Biochemist: The target is a DUF6086 family protein from Actinoplanes: MTYVFFVDDAEGRTVWSPVSTAGALFTGMVKVVADVDDVPTGLTARADDLHAIDPERFEAFVRRGLSAYASTNHGKIRLALEGVLPTATVLLERCGRPLSPQHDEERTIMQRGQTLGMVW

The starting nanobody, numbered sequentially along its chain, is: QVQLQESGGGLVQPGGSLRLSCAASGFVFRIVDERWYRQAPGEEREFVAFIILPGNYINYADSVKGRFTISRDNGKNTLYLQMNSLKPEDTAVYFCVAKLAGGPYSWGQGTQVTVSS

Folding the sequences together gives this model.
Amino acid sequence: MTYVFFVDDAEGRTVWSPVSTAGALFTGMVKVVADVDDVPTGLTARADDLHAIDPERFEAFVRRGLSAYASTNHGKIRLALEGVLPTATVLLERCGRPLSPQHDEERTIMQRGQTLGMVW
Amino acid sequence: QVQLQESGGGLVQPGGSLRLSCAASGFVFRIVDERWYRQAPGEEREFVAFIILPGNYINYADSVKGRFTISRDNGKNTLYLQMNSLKPEDTAVYFCVAKLAGGPYSWGQGTQVTVSS
């Protein structure tokens, strides 16, 4: 079974088609991170295995996460963000919204995303 | 790999109807996303409609909403586009497009639709 993540615009391009366990894990981790800061994720479930990405809201979520990652002294907070940001930055780039890293920490975590081999 | 073959194009008068078909073969069990695009001479290709198979989620370009209907026969692995109330501006080559899970988008060769008096 495959999860599908697609851009929530008129064209609806599919940007990630992971196995169900990877998709469920990612969406669960994003929700946990978002709940800590009480912010929108930009992800909406259209079905159990189908998730829409609002590019503008998702970009805001990812930018907030990158800033927090670069500025935090707390190891557990960094570790939690390391579970989300590599994947999230790849997805945002595939939505047509690539980011430029502002700090070495951001560059490192974004580069890790590029090595994940995320299926389209 | 998936191979796509469109059919059903032709010449039709304004206000008329056509039904396009796209037969898929090859690794059809991995198709997760199917769509129609069109391209008029000298223009960029334009999104028309999609169906994303998880959840059977459907959407349309604003220019065709209410006039076109995308559908799929899963038993035949065939995608359809029912085109009603056709206008001269709908004249284009129509492409069937499909995406495999973990794979790229694959494009058909296209079928010509001409709407003219």

Structural biologist: Every structure and effect on binding here is a computer prediction, not a measurement.

Biochemist: Frankly, is Y57E in the nanobody's CDR2 bad news for binding?

Structural biologist: Yes, predicted binding suffers badly. The Y57 ring lies against the target's F6, R46 and L50, and with glutamate the model finds no reliable complex. A charge that could pair with R46 seems a poor substitute for a ring covering hydrophobic side chains.

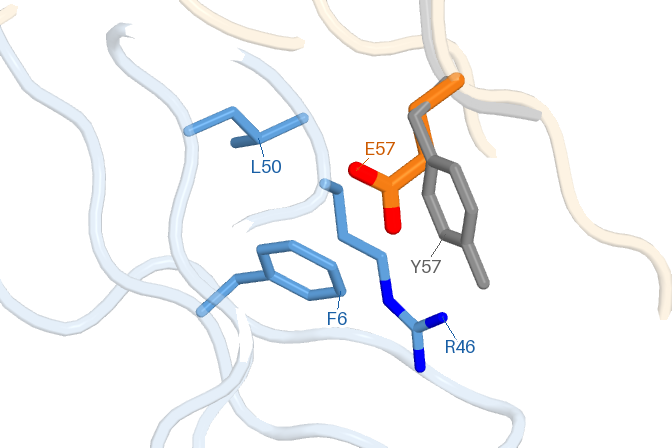
Y57E near target F6, R46 and L50, with the old side chain gray, the new one orange and target residues blue. The close-ups each come from a single predicted structure, whose polar contacts are dashed; the description keeps to bonds found in a majority of the models.

Biochemist: Would V28T with F29S, both in CDR1, bind more weakly or more strongly?

Structural biologist: More strongly, the model says, so this variant becomes the current lead. Neither position touches the target consistently, before or after, so contacts don't explain the gain. The more polar pair may influence the loop's shape, but their effects can't be separated.

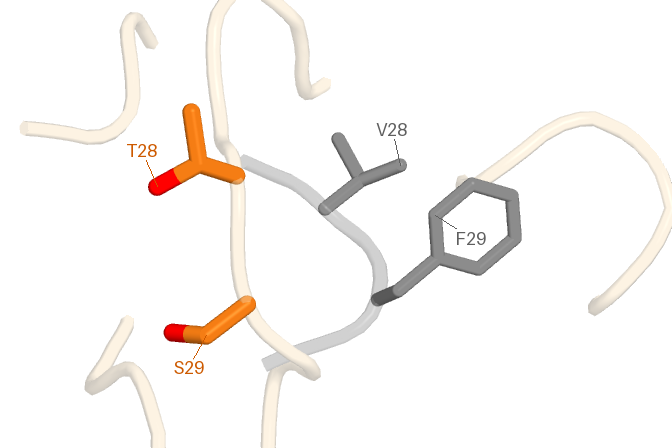
V28T and F29S, with no target residue close enough to show.

Biochemist: What is the net effect of Y57W on that lead?

Structural biologist: A large predicted loss. Here Y57 touches the target's F6 and L50. Tryptophan keeps both and reaches R46, while the nanobody's D33 fits less closely against target T14. Those small shifts hardly explain the drop, though the larger ring may sit awkwardly.

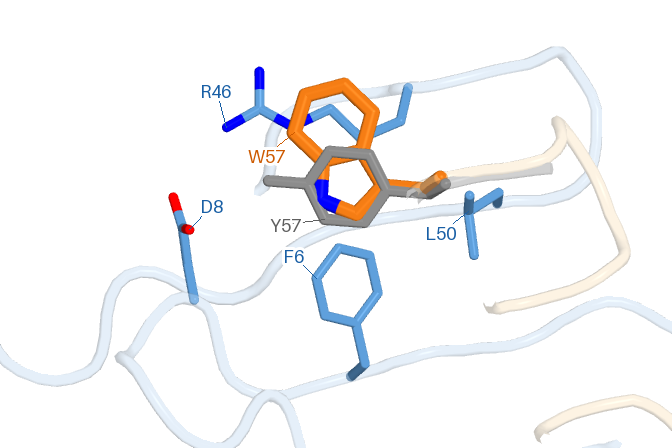
Y57W beside target F6, D8, R46 and L50.

Biochemist: F50Y with I52T, in CDR2, would impair recognition of the target. True?

Structural biologist: True, and severely, as modelled. F50 rests against the target's E11 and G12, and I52 against V4 and F6. The variant has no dependable placement. Each mutation puts a hydroxyl into a nonpolar side chain, which could be costly to bury, but either might be responsible.

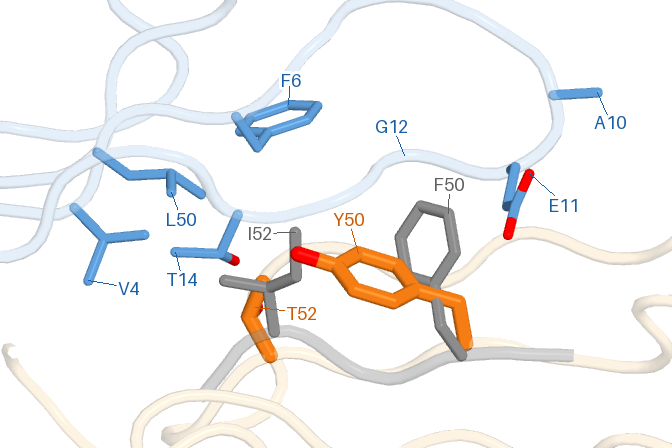
F50Y and I52T near target V4, F6, E11 and G12.

Biochemist: Does D33Y in CDR1 reduce affinity?

Structural biologist: Yes, predicted affinity falls sharply. D33 nestles against the target's T14 and hydrogen-bonds to it, whereas the tyrosine variant yields no trustworthy complex. I infer that this spot suits a short hydrogen-bond acceptor and has little room for a ring.

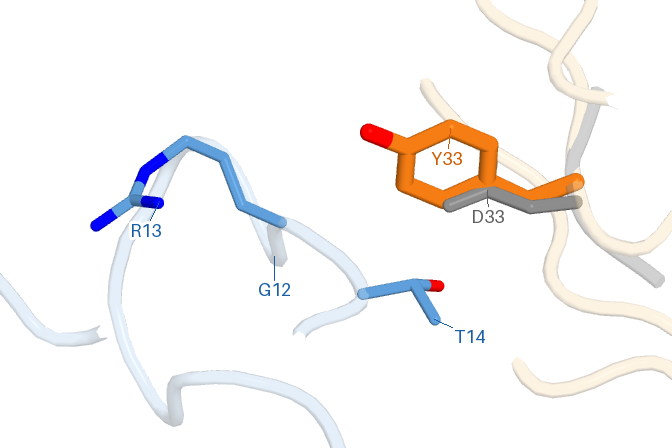
D33Y beside target G12, R13 and T14.

Biochemist: Is Y57Q together with K99Q in CDR3 bad news?

Structural biologist: Yes, modelled binding is far poorer, and the docking becomes uncertain. Besides losing the Y57 ring over target F6 and L50, we lose K99, which lies along target T14 and W120 and hydrogen-bonds to S17 and the W120 backbone. Glutamine lacks lysine's reach and charge, though the blame can't be divided.

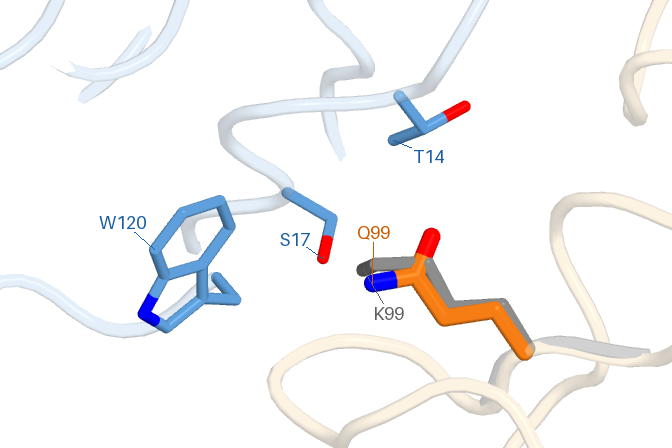
K99Q near target T14, S17 and W120.

Biochemist: Weaker or stronger with D33L and, in CDR3, Y105H?

Structural biologist: Much weaker, by prediction, with no clear binding arrangement. Both original residues hold the target's T14, with Y105 hydrogen-bonding to its backbone. Leucine's side chain cannot hydrogen-bond and histidine may fall short, so either could loosen that grip.

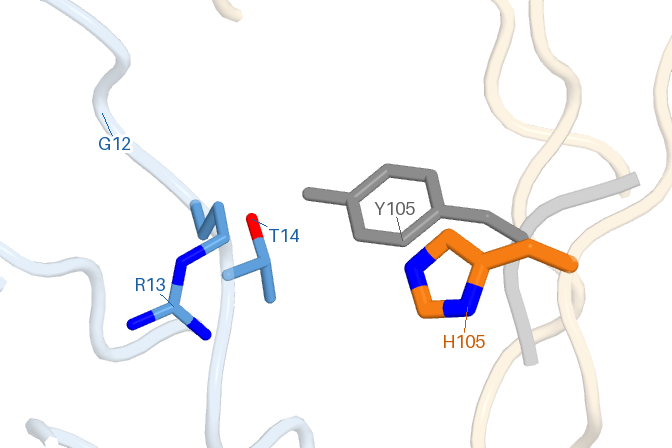
Y105H near target G12, R13 and T14.

Biochemist: What does D33K alone do to binding overall?

Structural biologist: It brings a heavy computed loss. The aspartate's bond to target T14 is removed, and no credible complex emerges. Lysine is longer, cannot accept a hydrogen bond, and brings positive charge near the nanobody's own R35, all plausible liabilities.

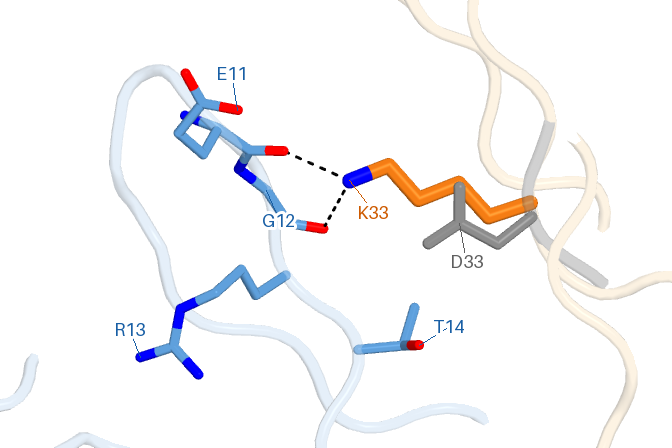
D33K beside target E11, G12, R13 and T14.

Biochemist: Suppose I say D33E with P54I in CDR2 impairs recognition. Is that true?

Structural biologist: Yes, the predicted impairment is large. Yet E33 still hydrogen-bonds to target T14, I54 touches target V4 and D49 as proline did, and the nanobody's R35 gains contact with target R13. Only the snug fit of position 33 against T14 disappears, so contacts explain little. Glutamate's extra length or the loss of proline's rigidity could matter.

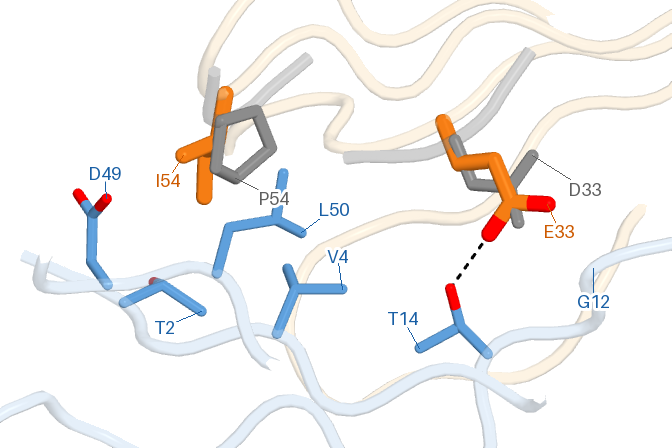
P54I and D33E with target V4, T14 and D49.

Biochemist: Do K99W and G102M, both in CDR3, lower affinity?

Structural biologist: Yes, expected affinity drops steeply, and the model can't place the nanobody with confidence. In the current lead, K99 and the G102 backbone both hydrogen-bond to target S17 and the W120 backbone. Added bulk at either position might crowd this close approach.

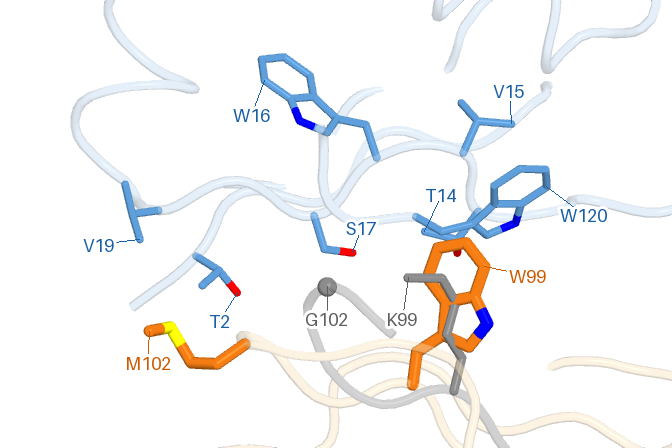
K99W and G102M among target T2, T14, S17 and W120.

Biochemist: Is R35K in CDR1, with G103K in CDR3, bad news?

Structural biologist: No, it's neutral news: predicted binding is about the same, and we keep the current lead. K35 preserves arginine's hydrogen bonds to the backbone of target E11 and G12, suggesting that either positive donor serves. G103 only grazes target W120, and K103 has no consistent partner. The nanobody's Y57 also picks up target R46.

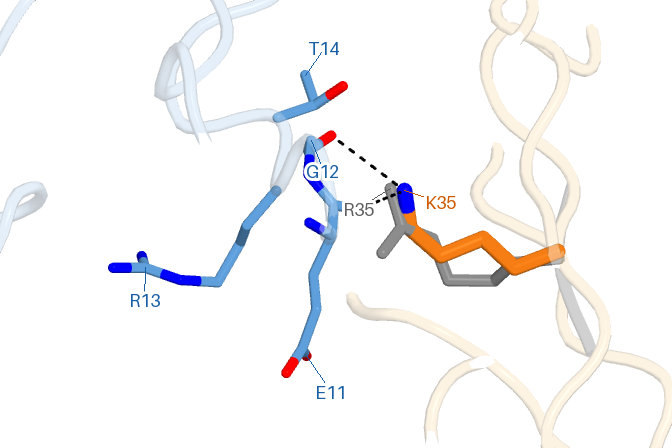
R35K beside target E11, G12, R13 and T14.

Biochemist: Would P54D bind more weakly or more strongly?

Structural biologist: More weakly, the prediction says. P54 sits against target V4 and D49, but aspartate makes no lasting contact, perhaps repelled by D49 or lacking proline's shape. The neighbouring nanobody residue L53 moves onto target V4, D49 and L50, apparently without fully compensating.

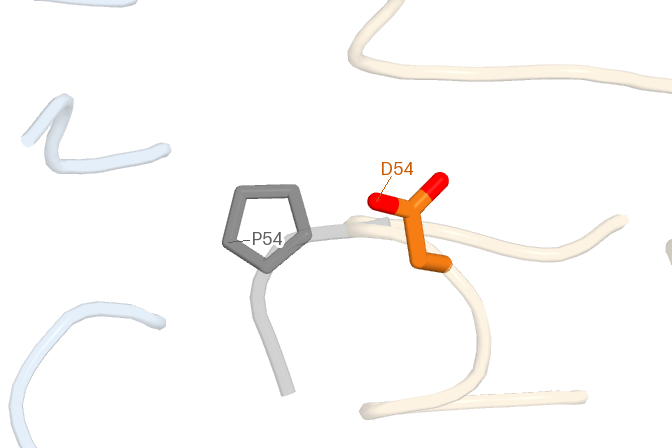
P54D, with no target residue close enough to show.

Biochemist: And the net effect of N59Y in CDR2 with G103S?

Structural biologist: A large loss in modelled binding, with no convincing complex. N59 hydrogen-bonds to the backbone of target A10, where tyrosine may be too bulky. G103 merely brushes target W120 and accepted lysine in another pairing, so I suspect N59Y, though it isn't isolated.

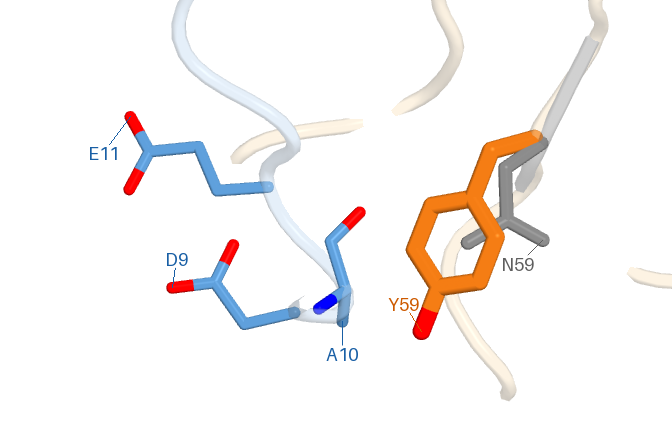
N59Y near target D9, A10 and E11.

Biochemist: I52M would impair recognition. True?

Structural biologist: Not true; predicted recognition improves, and this becomes the current lead, retaining V28T and F29S. I52 touches target V4 and F6, while M52 touches F6 and L50. The nanobody's Y57 gains target R46, and D33 sits less snugly against T14 but keeps its hydrogen bond. Flexible, unbranched methionine probably fits this hydrophobic patch better.

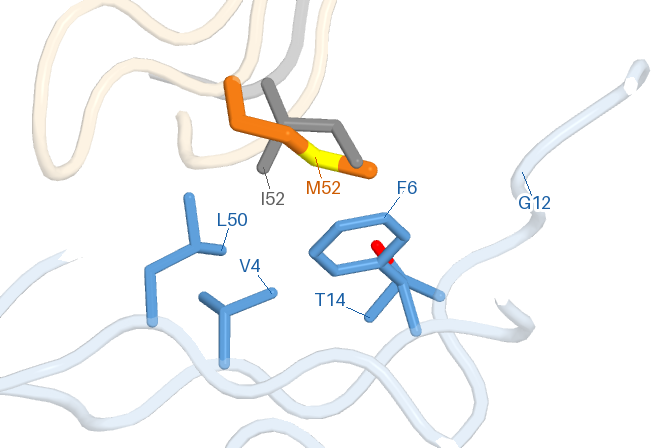
I52M beside target V4, F6 and L50.

Biochemist: Does D33Y with G102Y reduce that lead's affinity?

Structural biologist: Yes, computed affinity falls a long way, and no reliable placement remains. The lead has D33 bonded to target T14 and the G102 backbone to target S17. D33Y alone was very damaging earlier, so this says little about G102Y.

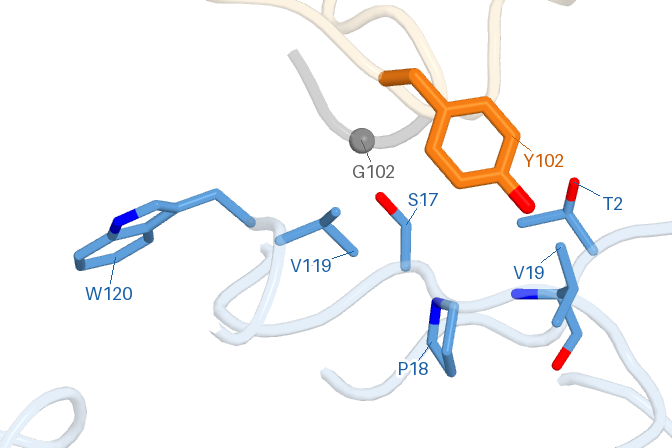
G102Y near target T2, S17, V119 and W120.

Biochemist: Is P54G with L100I in CDR3 bad news?

Structural biologist: Yes, expected binding suffers greatly, and the complex is poorly defined. P54 meets target V4 and D49, while L100 only skims target S17. Glycine removes proline's contact surface and stiffness, a plausible cause, although branched isoleucine could also disturb CDR3.

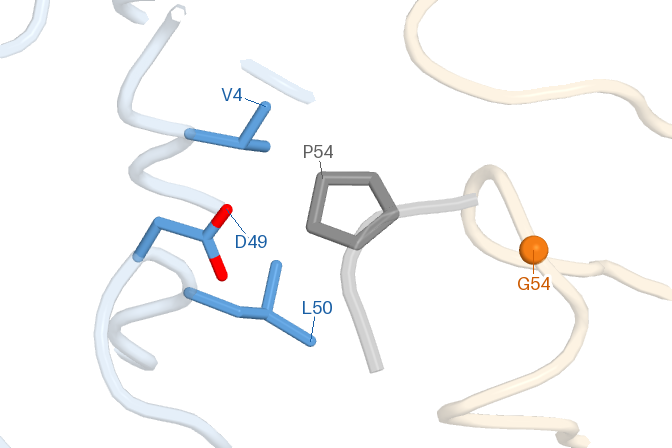
P54G near target V4, D49 and L50.

Biochemist: Weaker or stronger with K99I and Y105E?

Structural biologist: Far weaker, as predicted. I99 just grazes target T14, giving up lysine's contact with W120 and its hydrogen bonds to S17 and the W120 backbone. E105 loses tyrosine's bond to the T14 backbone. The nanobody's P54 gains target L50, but that seems small recompense for CDR3's lost anchors.

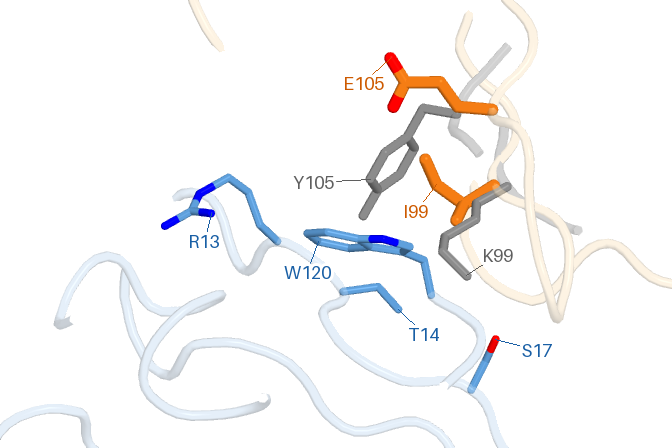
K99I and Y105E with target R13, T14, S17 and W120.

Biochemist: Which design comes out best overall?

Structural biologist: The one carrying V28T, F29S and I52M. Its predicted binding is far better than the starting design's, though the modelled interface is only moderately confident. Its sequence is: QVQLQESGGGLVQPGGSLRLSCAASGFTSRIVDERWYRQAPGEEREFVAFIMLPGNYINYADSVKGRFTISRDNGKNTLYLQMNSLKPEDTAVYFCVAKLAGGPYSWGQGTQVTVSS

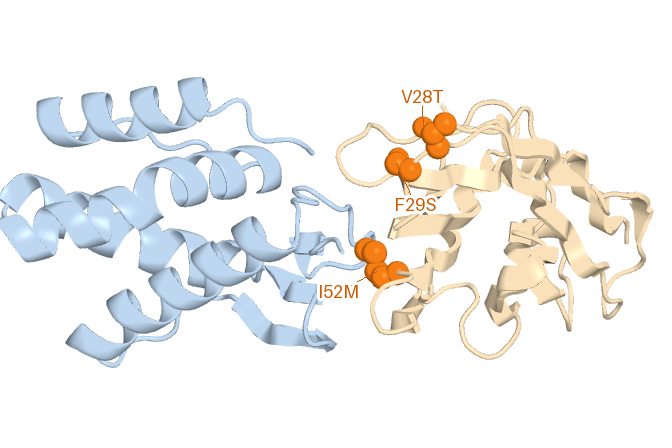
The final complex, with the target pale blue, the nanobody pale orange and the side chains changed by V28T, F29S and I52M as orange spheres.

Biochemist: So what does this target want from a binder?

Structural biologist: The predictions favor a well-fitted, largely hydrophobic cover over the target's V4, F6 and L50 and nearby R46 and D49. That means flexible methionine at nanobody position 52, proline at 54 and tyrosine at 57, with V32 also meeting V4.

Along the target's loop from A10 to T14, they favor precisely placed hydrogen bonds: a short aspartate at 33, arginine or lysine at 35, and tyrosine at 105. Aromatic F50 and the framework's Y37 and F47 line this loop too, although those two were never varied. At target S17 and W120, the preference is for a long, positive K99 and probably glycine at 102, though both were changed only in pairs. Away from the interface, the polar T28 and S29 are favored together.

The predictions argue against bulkier residues at 33, acidic residues at 54 or 57, and an oversized ring at 57. Even a substitution that keeps or adds contacts can fare much worse, so fit appears to matter as much as chemistry.